The binder covers a surface of helices and loops on a HAD family phosphatase from Verrucomicrobiota, where a hydrophobic patch lies among acidic and basic side chains. It is an antibody Fv, with VH and VL each numbered sequentially.

Target: MIRLIVFDLGNLLFRVDHSEAWEETRKHTTLDEDNLTRRFYGSGEMIENLIGELDDDDFFEQLQRSLEIQLEPNRLKSIWTGIFSPIEDRLATVFELRDHYQLGVISNISRFHSEHLERRFPVMQAFSKKTYSWACGYMKPRPEPFQAMLSESGLKPEECLFVDDQERHAEAARKLGWRAEQVALSDDLRSTLDSTLNPSCNVDR

Starting binder: VH: QVQLVQSGAEVKKPGASVKVSCKASGYKFEFYPTHWVRQAPGQGLEYMGWILPFLDQTNYAQKFQGRVTMTRDTSISTVYMEVRRLRSDDTAVYYCATRKRKLHVWGQGTLVTVSS VL: DIVMTQSPSSLSASVGDRVTITCRASQNNGLKAHWYQHEPGKAPKLLIYADDELMGGVTSRFSGSGSGTDFTLTISTLQPEDFATYYCLQQDGWVWTFGGGTKVDIK

Predicted structure:
Amino acid sequence: MIRLIVFDLGNLLFRVDHSEAWEETRKHTTLDEDNLTRRFYGSGEMIENLIGELDDDDFFEQLQRSLEIQLEPNRLKSIWTGIFSPIEDRLATVFELRDHYQLGVISNISRFHSEHLERRFPVMQAFSKKTYSWACGYMKPRPEPFQAMLSESGLKPEECLFVDDQERHAEAARKLGWRAEQVALSDDLRSTLDSTLNPSCNVDR
Amino acid sequence: QVQLVQSGAEVKKPGASVKVSCKASGYKFEFYPTHWVRQAPGQGLEYMGWILPFLDQTNYAQKFQGRVTMTRDTSISTVYMEVRRLRSDDTAVYYCATRKRKLHVWGQGTLVTVSS
Amino acid sequence: DIVMTQSPSSLSASVGDRVTITCRASQNNGLKAHWYQHEPGKAPKLLIYADDELMGGVTSRFSGSGSGTDFTLTISTLQPEDFATYYCLQQDGWVWTFGGGTKVDIK
Repeated sequence: MIRLIVFDLGNLLFRVDHSEAWEETRKHTTLDEDNLTRRFYGSGEMIENLIGELDDDDFFEQLQRSLEIQLEPNRLKSIWTGIFSPIEDRLATVFELRDHYQLGVISNISRFHSEHLERRFPVMQAFSKKTYSWACGYMKPRPEPFQAMLSESGLKPEECLFVDDQERHAEAARKLGWRAEQVALSDDLRSTLDSTLNPSCNVDR
Repeated sequence: QVQLVQSGAEVKKPGASVKVSCKASGYKFEFYPTHWVRQAPGQGLEYMGWILPFLDQTNYAQKFQGRVTMTRDTSISTVYMEVRRLRSDDTAVYYCATRKRKLHVWGQGTLVTVSS
Repeated sequence: DIVMTQSPSSLSASVGDRVTITCRASQNNGLKAHWYQHEPGKAPKLLIYADDELMGGVTSRFSGSGSGTDFTLTISTLQPEDFATYYCLQQDGWVWTFGGGTKVDIK
């Protein structure tokens, strides 16, 4: 019997769009696209920040230097803060589930993003248990975020349902005995949850 | 204490392969690249490439593309570097190294001798 | 790709001499240079981080500087333990590029 439903955030409950942030960032550097790409995707600072080994201020300071960005690090951070937008019908589903299940979050996310979402979006108050990569020190598909959620909740894996847009993350949860569903942006979250939670019920939604 | 400990010296014949291990401790090695560098007798340090264990992602220097394979076993905090189709000019000391900000840590080196 | 051209490739000096080693990057990408000391049979030792930051436990005889594509390591008063090979390094993303090395020999 499922007692806890745990959600990813990015590209599950919130759309993540980097394009405007990249467009604005590129205005402030003389590096060409090849150098920008190589330095950003071939460096470890983003991963260190996501696991809490490099705090946000140091991350943006290092990013500013590495990409030769002609902005103060705090301005760069401000540009990158607003990359999330809510998926309203999915947030409504989360609010409905709150009355019947405990709700949690496991997210690979920076501290400044998690704090922004918590300040901006009331749905974040529906989650009684939150495991952020920056706080627990590990990212999905590593087992440690799921183990931290189990420890915090006190539940058995078979009592937990994990929902993520990435199959490799869902597979990681299943390897630990969780129930898990991959739900892409194009899928119907409510229909998937109804089928999973009520397997004998043929739900039209 | 960040530490890298490599497997012992090896003697190989031309055409064989060699697999050198590098065991990490004192840090979350999966999230930091492990670099491989070699030094042939009388030569400078030569960069071979890196592996990021978390994503099983690799990048090989052009000279070694197609002959070198880097792998990992996260259950024992170990990365491996394999050179195939060994030639006499592959005789070198092979090092693994990692960087965690300013902390640069190297393994002790593994001598690989390729001789007939 | 960046090429680091290090000079001289070797030099002879006496204890007490001032030694200057230079490194030039093929492109100005704003990257800093690091400096290593290496004795064969031992692991390389980081002396200078990011042009000019002296690493803990490294004697103040070592100093570094960098501007644009030009980087310099200086040993102010050479000591017997300083006879080694020195390498500059740039890290571009995770890719490391070494200079060719400078062997410092006793005169």

All structures and binding changes here are computed, and none has been confirmed by measurement. Each design is compared with the baseline, the best binder so far, whose substitutions carry forward.

## Design 1: VL 93

In what direction, if any, would VL G93L move binding? Downward, by prediction. In CDR-L3, the glycine only grazes target Arg38, Gly42 and Ser43, while leucine packs against Arg39 and Ser43. However, VL Asp92 loses its salt bridge to target Arg38, and VL Asn29 and Trp94 lose backbone hydrogen bonds. The added bulk probably displaces these neighbors.

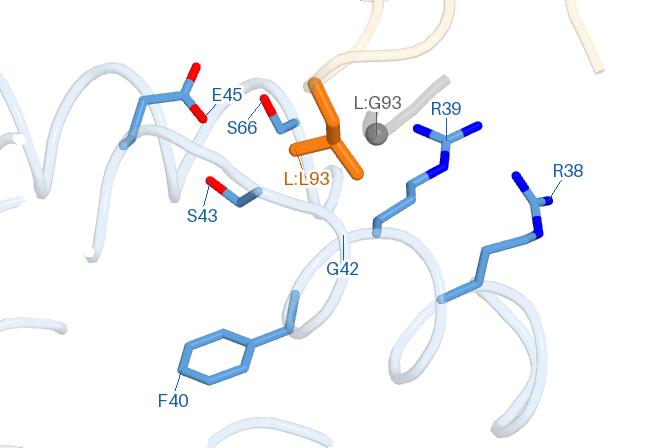
VL G93L near target Arg38, Arg39, Gly42 and Ser43, with the old side chain gray, the new one orange and target residues blue. Dashes in these pictures mark polar contacts in a single prediction; the text counts only contacts that most of the models share.

## Design 2: VH 54 and VL 92

After VH F54L + VL D92R, how well does the antibody bind? Probably far less well, and no reliable complex emerges. In the baseline, VH Phe54 of CDR-H2 rests on the target loop from Met139 to Arg142, and VL Asp92 pairs with target Arg38 and Arg39. Losing the ring or placing positive charge beside arginines could each be responsible.

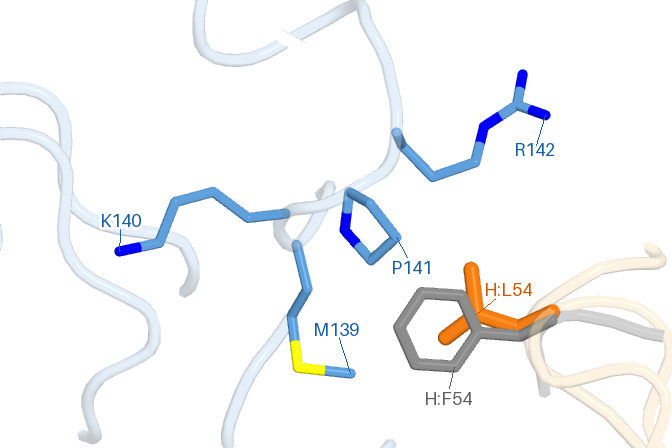
VH F54L beside target Met139 to Arg142, with the variant laid onto the baseline pose.

## Design 3: VH 100 and VL 29

Would VH K100Y + VL N29R make binding worse or better? Worse, the prediction says. In CDR-H3, tyrosine gives up the lysine's salt bridge to target Glu53, although VH Arg101 forms one instead. In CDR-L1, arginine keeps the backbone hydrogen bond to target Arg39 but brings like charge close to Arg38. Either substitution may contribute.

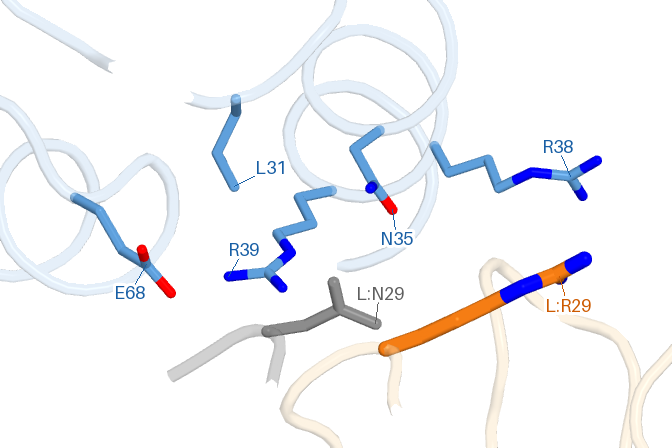
VL N29R near target Arg38 and Arg39.

## Design 4: VH 32 and VL 92

Which binds more tightly, VH Y32T + VL D92G or the baseline? The baseline is expected to. VH Tyr32 in CDR-H1 packs against target Glu48 and hydrogen-bonds to Glu53, while VL Asp92 engages the two arginines. Neither small replacement holds a steady contact. The binder shifts, and new contacts, including a salt bridge from VH Arg99 to target Glu45, apparently fail to compensate.

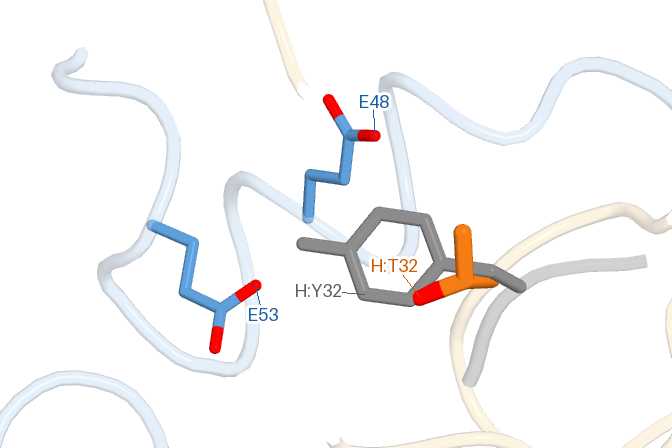
VH Y32T with target Glu48 and Glu53.

## Design 5: VH 31 and VH 54

True or false: VH F31I + VH F54L would outperform the baseline. False; it is predicted to bind far worse, with no dependable pose. VH Phe31 in CDR-H1 lies against target Ile47, Ile51, Tyr138, Met139 and Arg142, and VH Phe54 covers the adjoining loop. Both replacements remain hydrophobic, suggesting that ring size or shape matters at one or both positions.

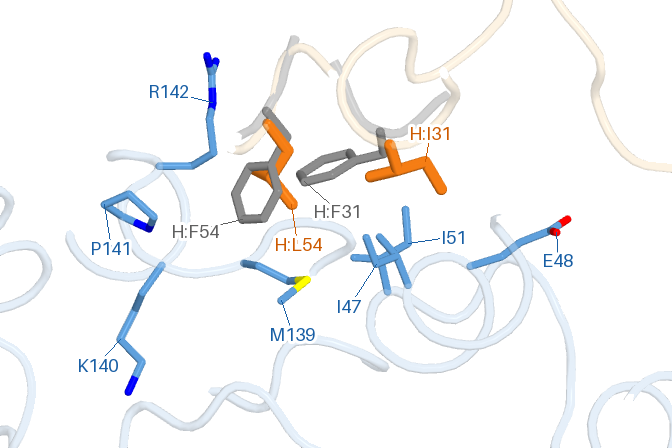
VH F31I + VH F54L near target Ile47, Ile51 and Met139 to Arg142.

## Design 6: VH 101 and VL 31

Does VH R101N + VL L31E raise, lower or preserve binding? It lowers predicted binding sharply. VH Arg101 hydrogen-bonds to the backbone of target Glu53, whereas asparagine merely brushes Glu48. VL position 31 trades a faint contact with target Arg39 for one with Ser66. Removing positive charge near glutamates may hurt, but these contacts do not fully explain so large a drop.

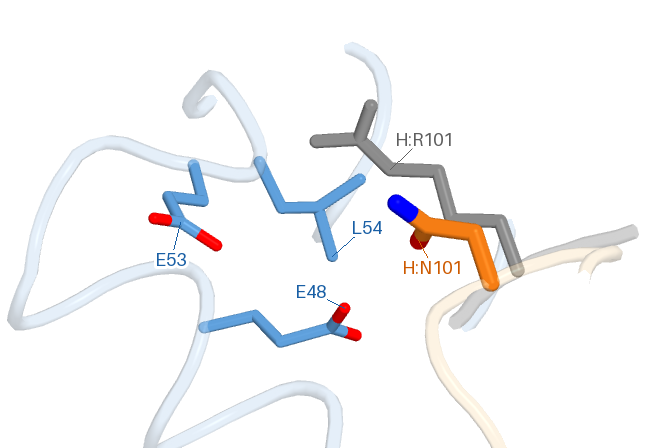
VH R101N near target Glu48, Glu53 and Leu54.

## Design 7: VH 31

Which way, if any, would VH F31Y move binding? Upward, by prediction, making this the new baseline. Tyrosine no longer packs against target Arg142, but stays on Ile47, Ile51, Tyr138 and Met139 and adds a hydrogen bond to the Met139 backbone. Its hydroxyl likely anchors a ring that already fits the patch.

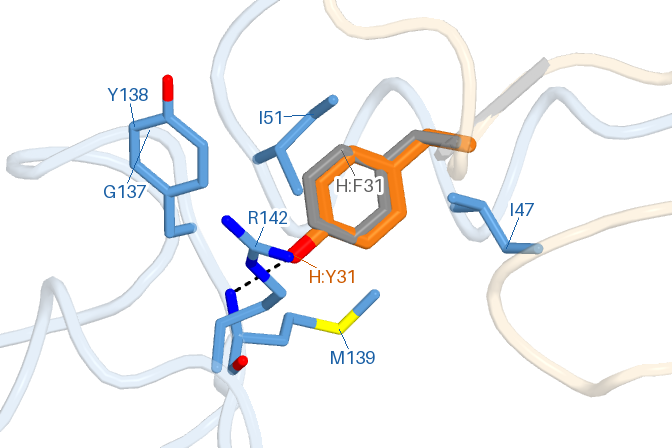
VH F31Y among target Ile47, Ile51, Tyr138, Met139 and Arg142.

## Design 8: VL 92

After VL D92Y, how well does the antibody bind? Probably less well than the baseline. Tyrosine packs against target Arg38 and Arg39 and hydrogen-bonds to Asn35, but the aspartate's salt bridges disappear. This basic spot appears to prefer a negative charge, consistent with the earlier arginine and glycine designs.

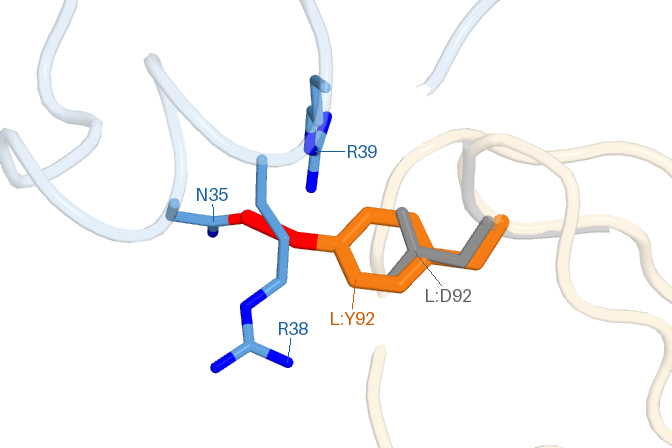
VL D92Y with target Asn35, Arg38 and Arg39.

## Design 9: VH 30 and VL 30

Would VH E30D + VL G30T make binding worse or better? Better, in the model, and both join the baseline. The shorter VH aspartate preserves the salt bridge to target Arg142. In CDR-L1, glycine hardly reaches target Glu68, while threonine packs against it and forms a hydrogen bond. That contact is a plausible benefit, though neither substitution is tested alone.

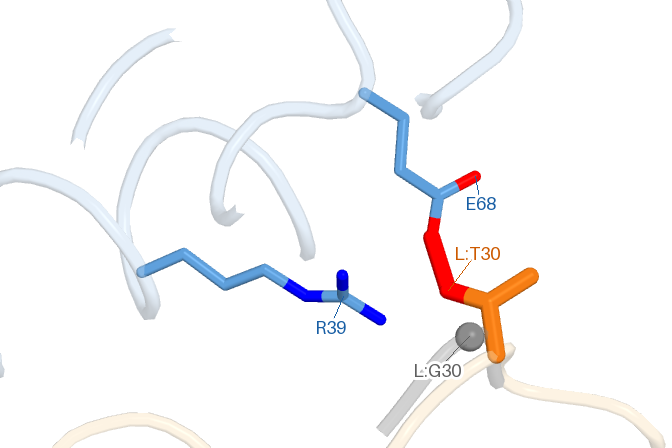
VL G30T with target Arg39 and Glu68.

## Design 10: VH 31 and VL 93

Which binds more tightly, VH Y31H + VL G93L or the baseline? The baseline, by a wide predicted margin. The smaller, more polar histidine keeps some packing but loses target Ile47 and the Met139 hydrogen bond. Leucine now presses against target Arg38 and Tyr41, while VL Asn29 again loses its bond to Arg39 and VL Thr30 leaves Glu68. Leucine was unfavorable on its own, so histidine's share is uncertain.

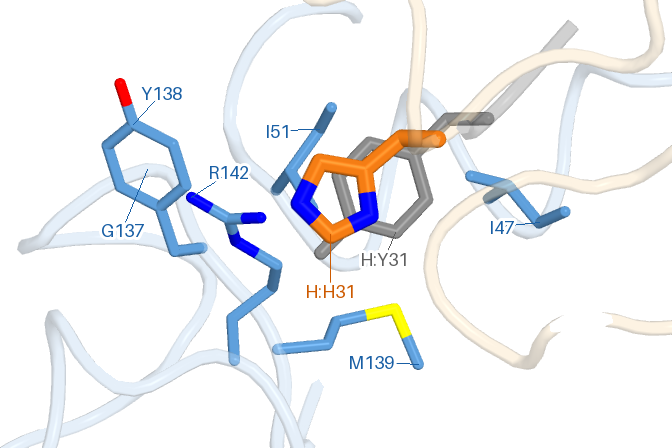
VH Y31H among target Ile47, Ile51, Tyr138 and Met139.

## Design 11: VL 30

True or false: VL T30N would outperform the baseline. False; the two are predicted to roughly tie, so threonine stays. Asparagine still packs against target Glu68 without the hydrogen bond, suggesting that this bond is dispensable.

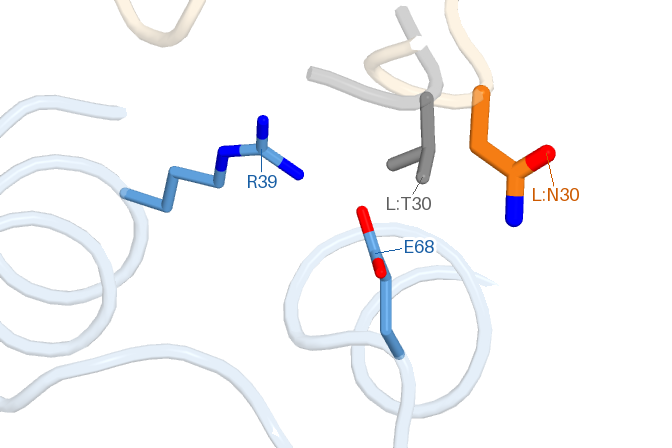
VL T30N with target Arg39 and Glu68.

## Design 12: VH 55

Does VH L55Y raise, lower or preserve binding? It roughly preserves predicted binding, and the baseline stands. This CDR-H2 leucine only skims target Arg168, and tyrosine only skims Arg168 and Ile47. The position seems too peripheral for a ring to help.

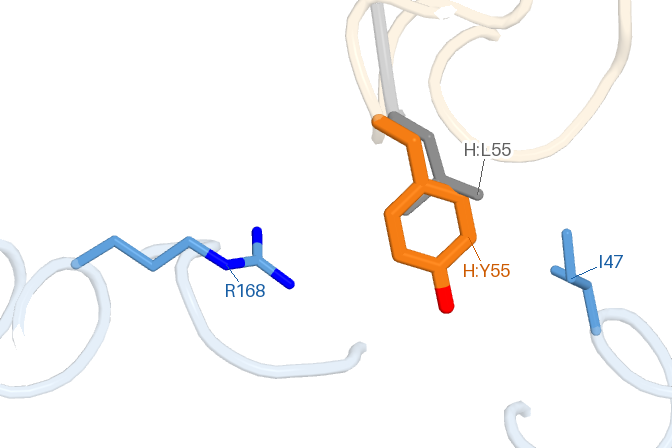
VH L55Y with target Ile47 and Arg168.

## Design 13: VH 54 and VL 94

In what direction, if any, would VH F54Y + VL W94R move binding? Upward, by prediction, and both are kept. Tyrosine retains the packing on target Met139 and Pro141 and adds a hydrogen bond to the Lys140 backbone. In CDR-L3, tryptophan lies along target Gly42 to Gly44 and forms a backbone bond with Gly42; arginine packs on Gly42 and bonds to the Tyr41 backbone. Both side chains can donate hydrogen bonds to exposed carbonyls, and either could supply the gain.

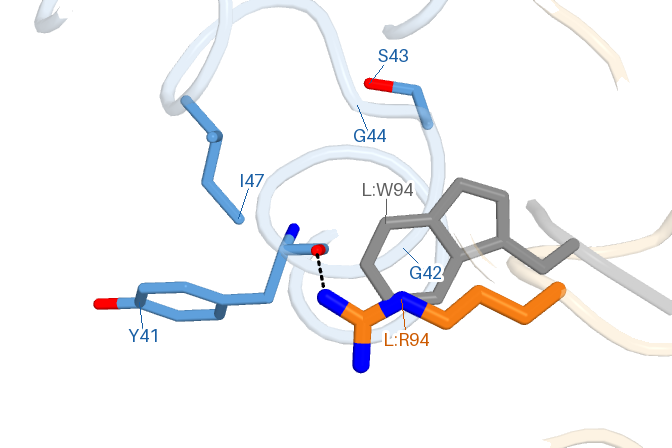
VL W94R near target Tyr41 to Gly44 and Ile47.

## Design 14: VH 31

After VH Y31S, how well does the antibody bind? Probably far less well, so tyrosine stays. The packing on the hydrophobic patch and the bond to target Met139 vanish. The binder adopts a different pose, with serine hydrogen-bonding to target Asp55 and Arg111. The ring evidently helps hold the antibody in place.

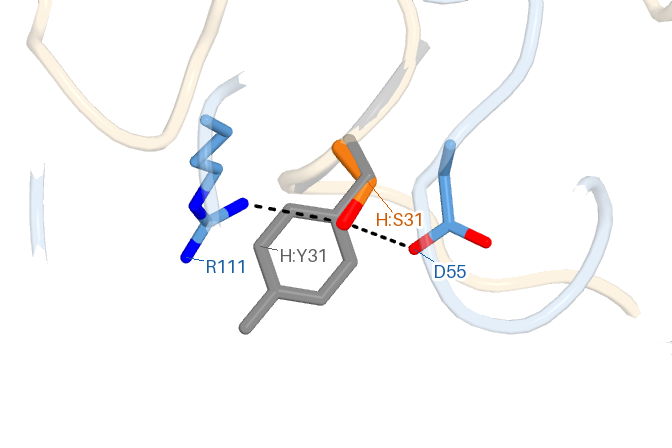
VH Y31S with target Asp55 and Arg111, with the old binder laid onto the new pose.

## What the target wants

Design 13 is the best overall and is predicted to bind far better than the starting antibody. It carries VH E30D + F31Y + F54Y and VL G30T + W94R.

Final binder: VH: QVQLVQSGAEVKKPGASVKVSCKASGYKFDYYPTHWVRQAPGQGLEYMGWILPYLDQTNYAQKFQGRVTMTRDTSISTVYMEVRRLRSDDTAVYYCATRKRKLHVWGQGTLVTVSS VL: DIVMTQSPSSLSASVGDRVTITCRASQNNTLKAHWYQHEPGKAPKLLIYADDELMGGVTSRFSGSGSGTDFTLTISTLQPEDFATYYCLQQDGRVWTFGGGTKVDIK

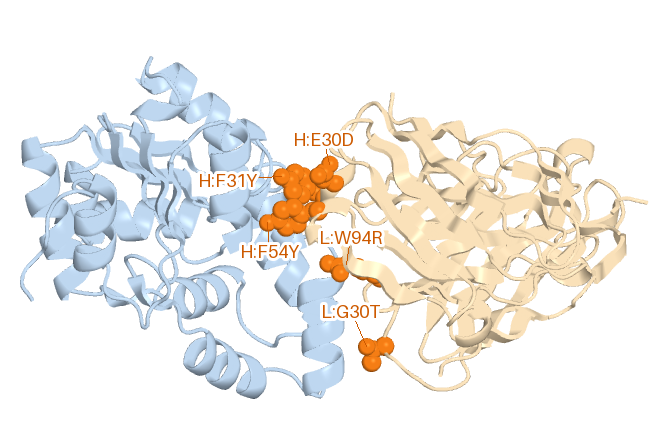
The final complex, with the target pale blue, the binder pale orange and side chains that differ from the start as orange spheres.

The predictions favor large aromatic rings at VH 31, on the target's hydrophobic patch, and at VH 54, on the adjoining loop. Tyrosine can both pack and bond to the backbone there, with the clearest evidence at VH 31.

Around this core, they favor complementary charge. VL Asp92 faces target Arg38, VH Asp30 faces Arg142, VH Lys28 and Lys100 face Glu53, and VH Arg101 faces Glu48. VH Tyr32 hydrogen-bonds to both glutamates. At the edges, VL 30 accepts threonine or asparagine, VH 55 accepts leucine or tyrosine, and arginine is accommodated at VL 94.

The predictions argue against shrinking the central rings, adding bulk at VL Gly93 or removing the acid at VL 92. Less certainly, because the substitutions came in pairs, they also discourage positive charge beside target Arg38 and the loss of basic residues from CDR-H3.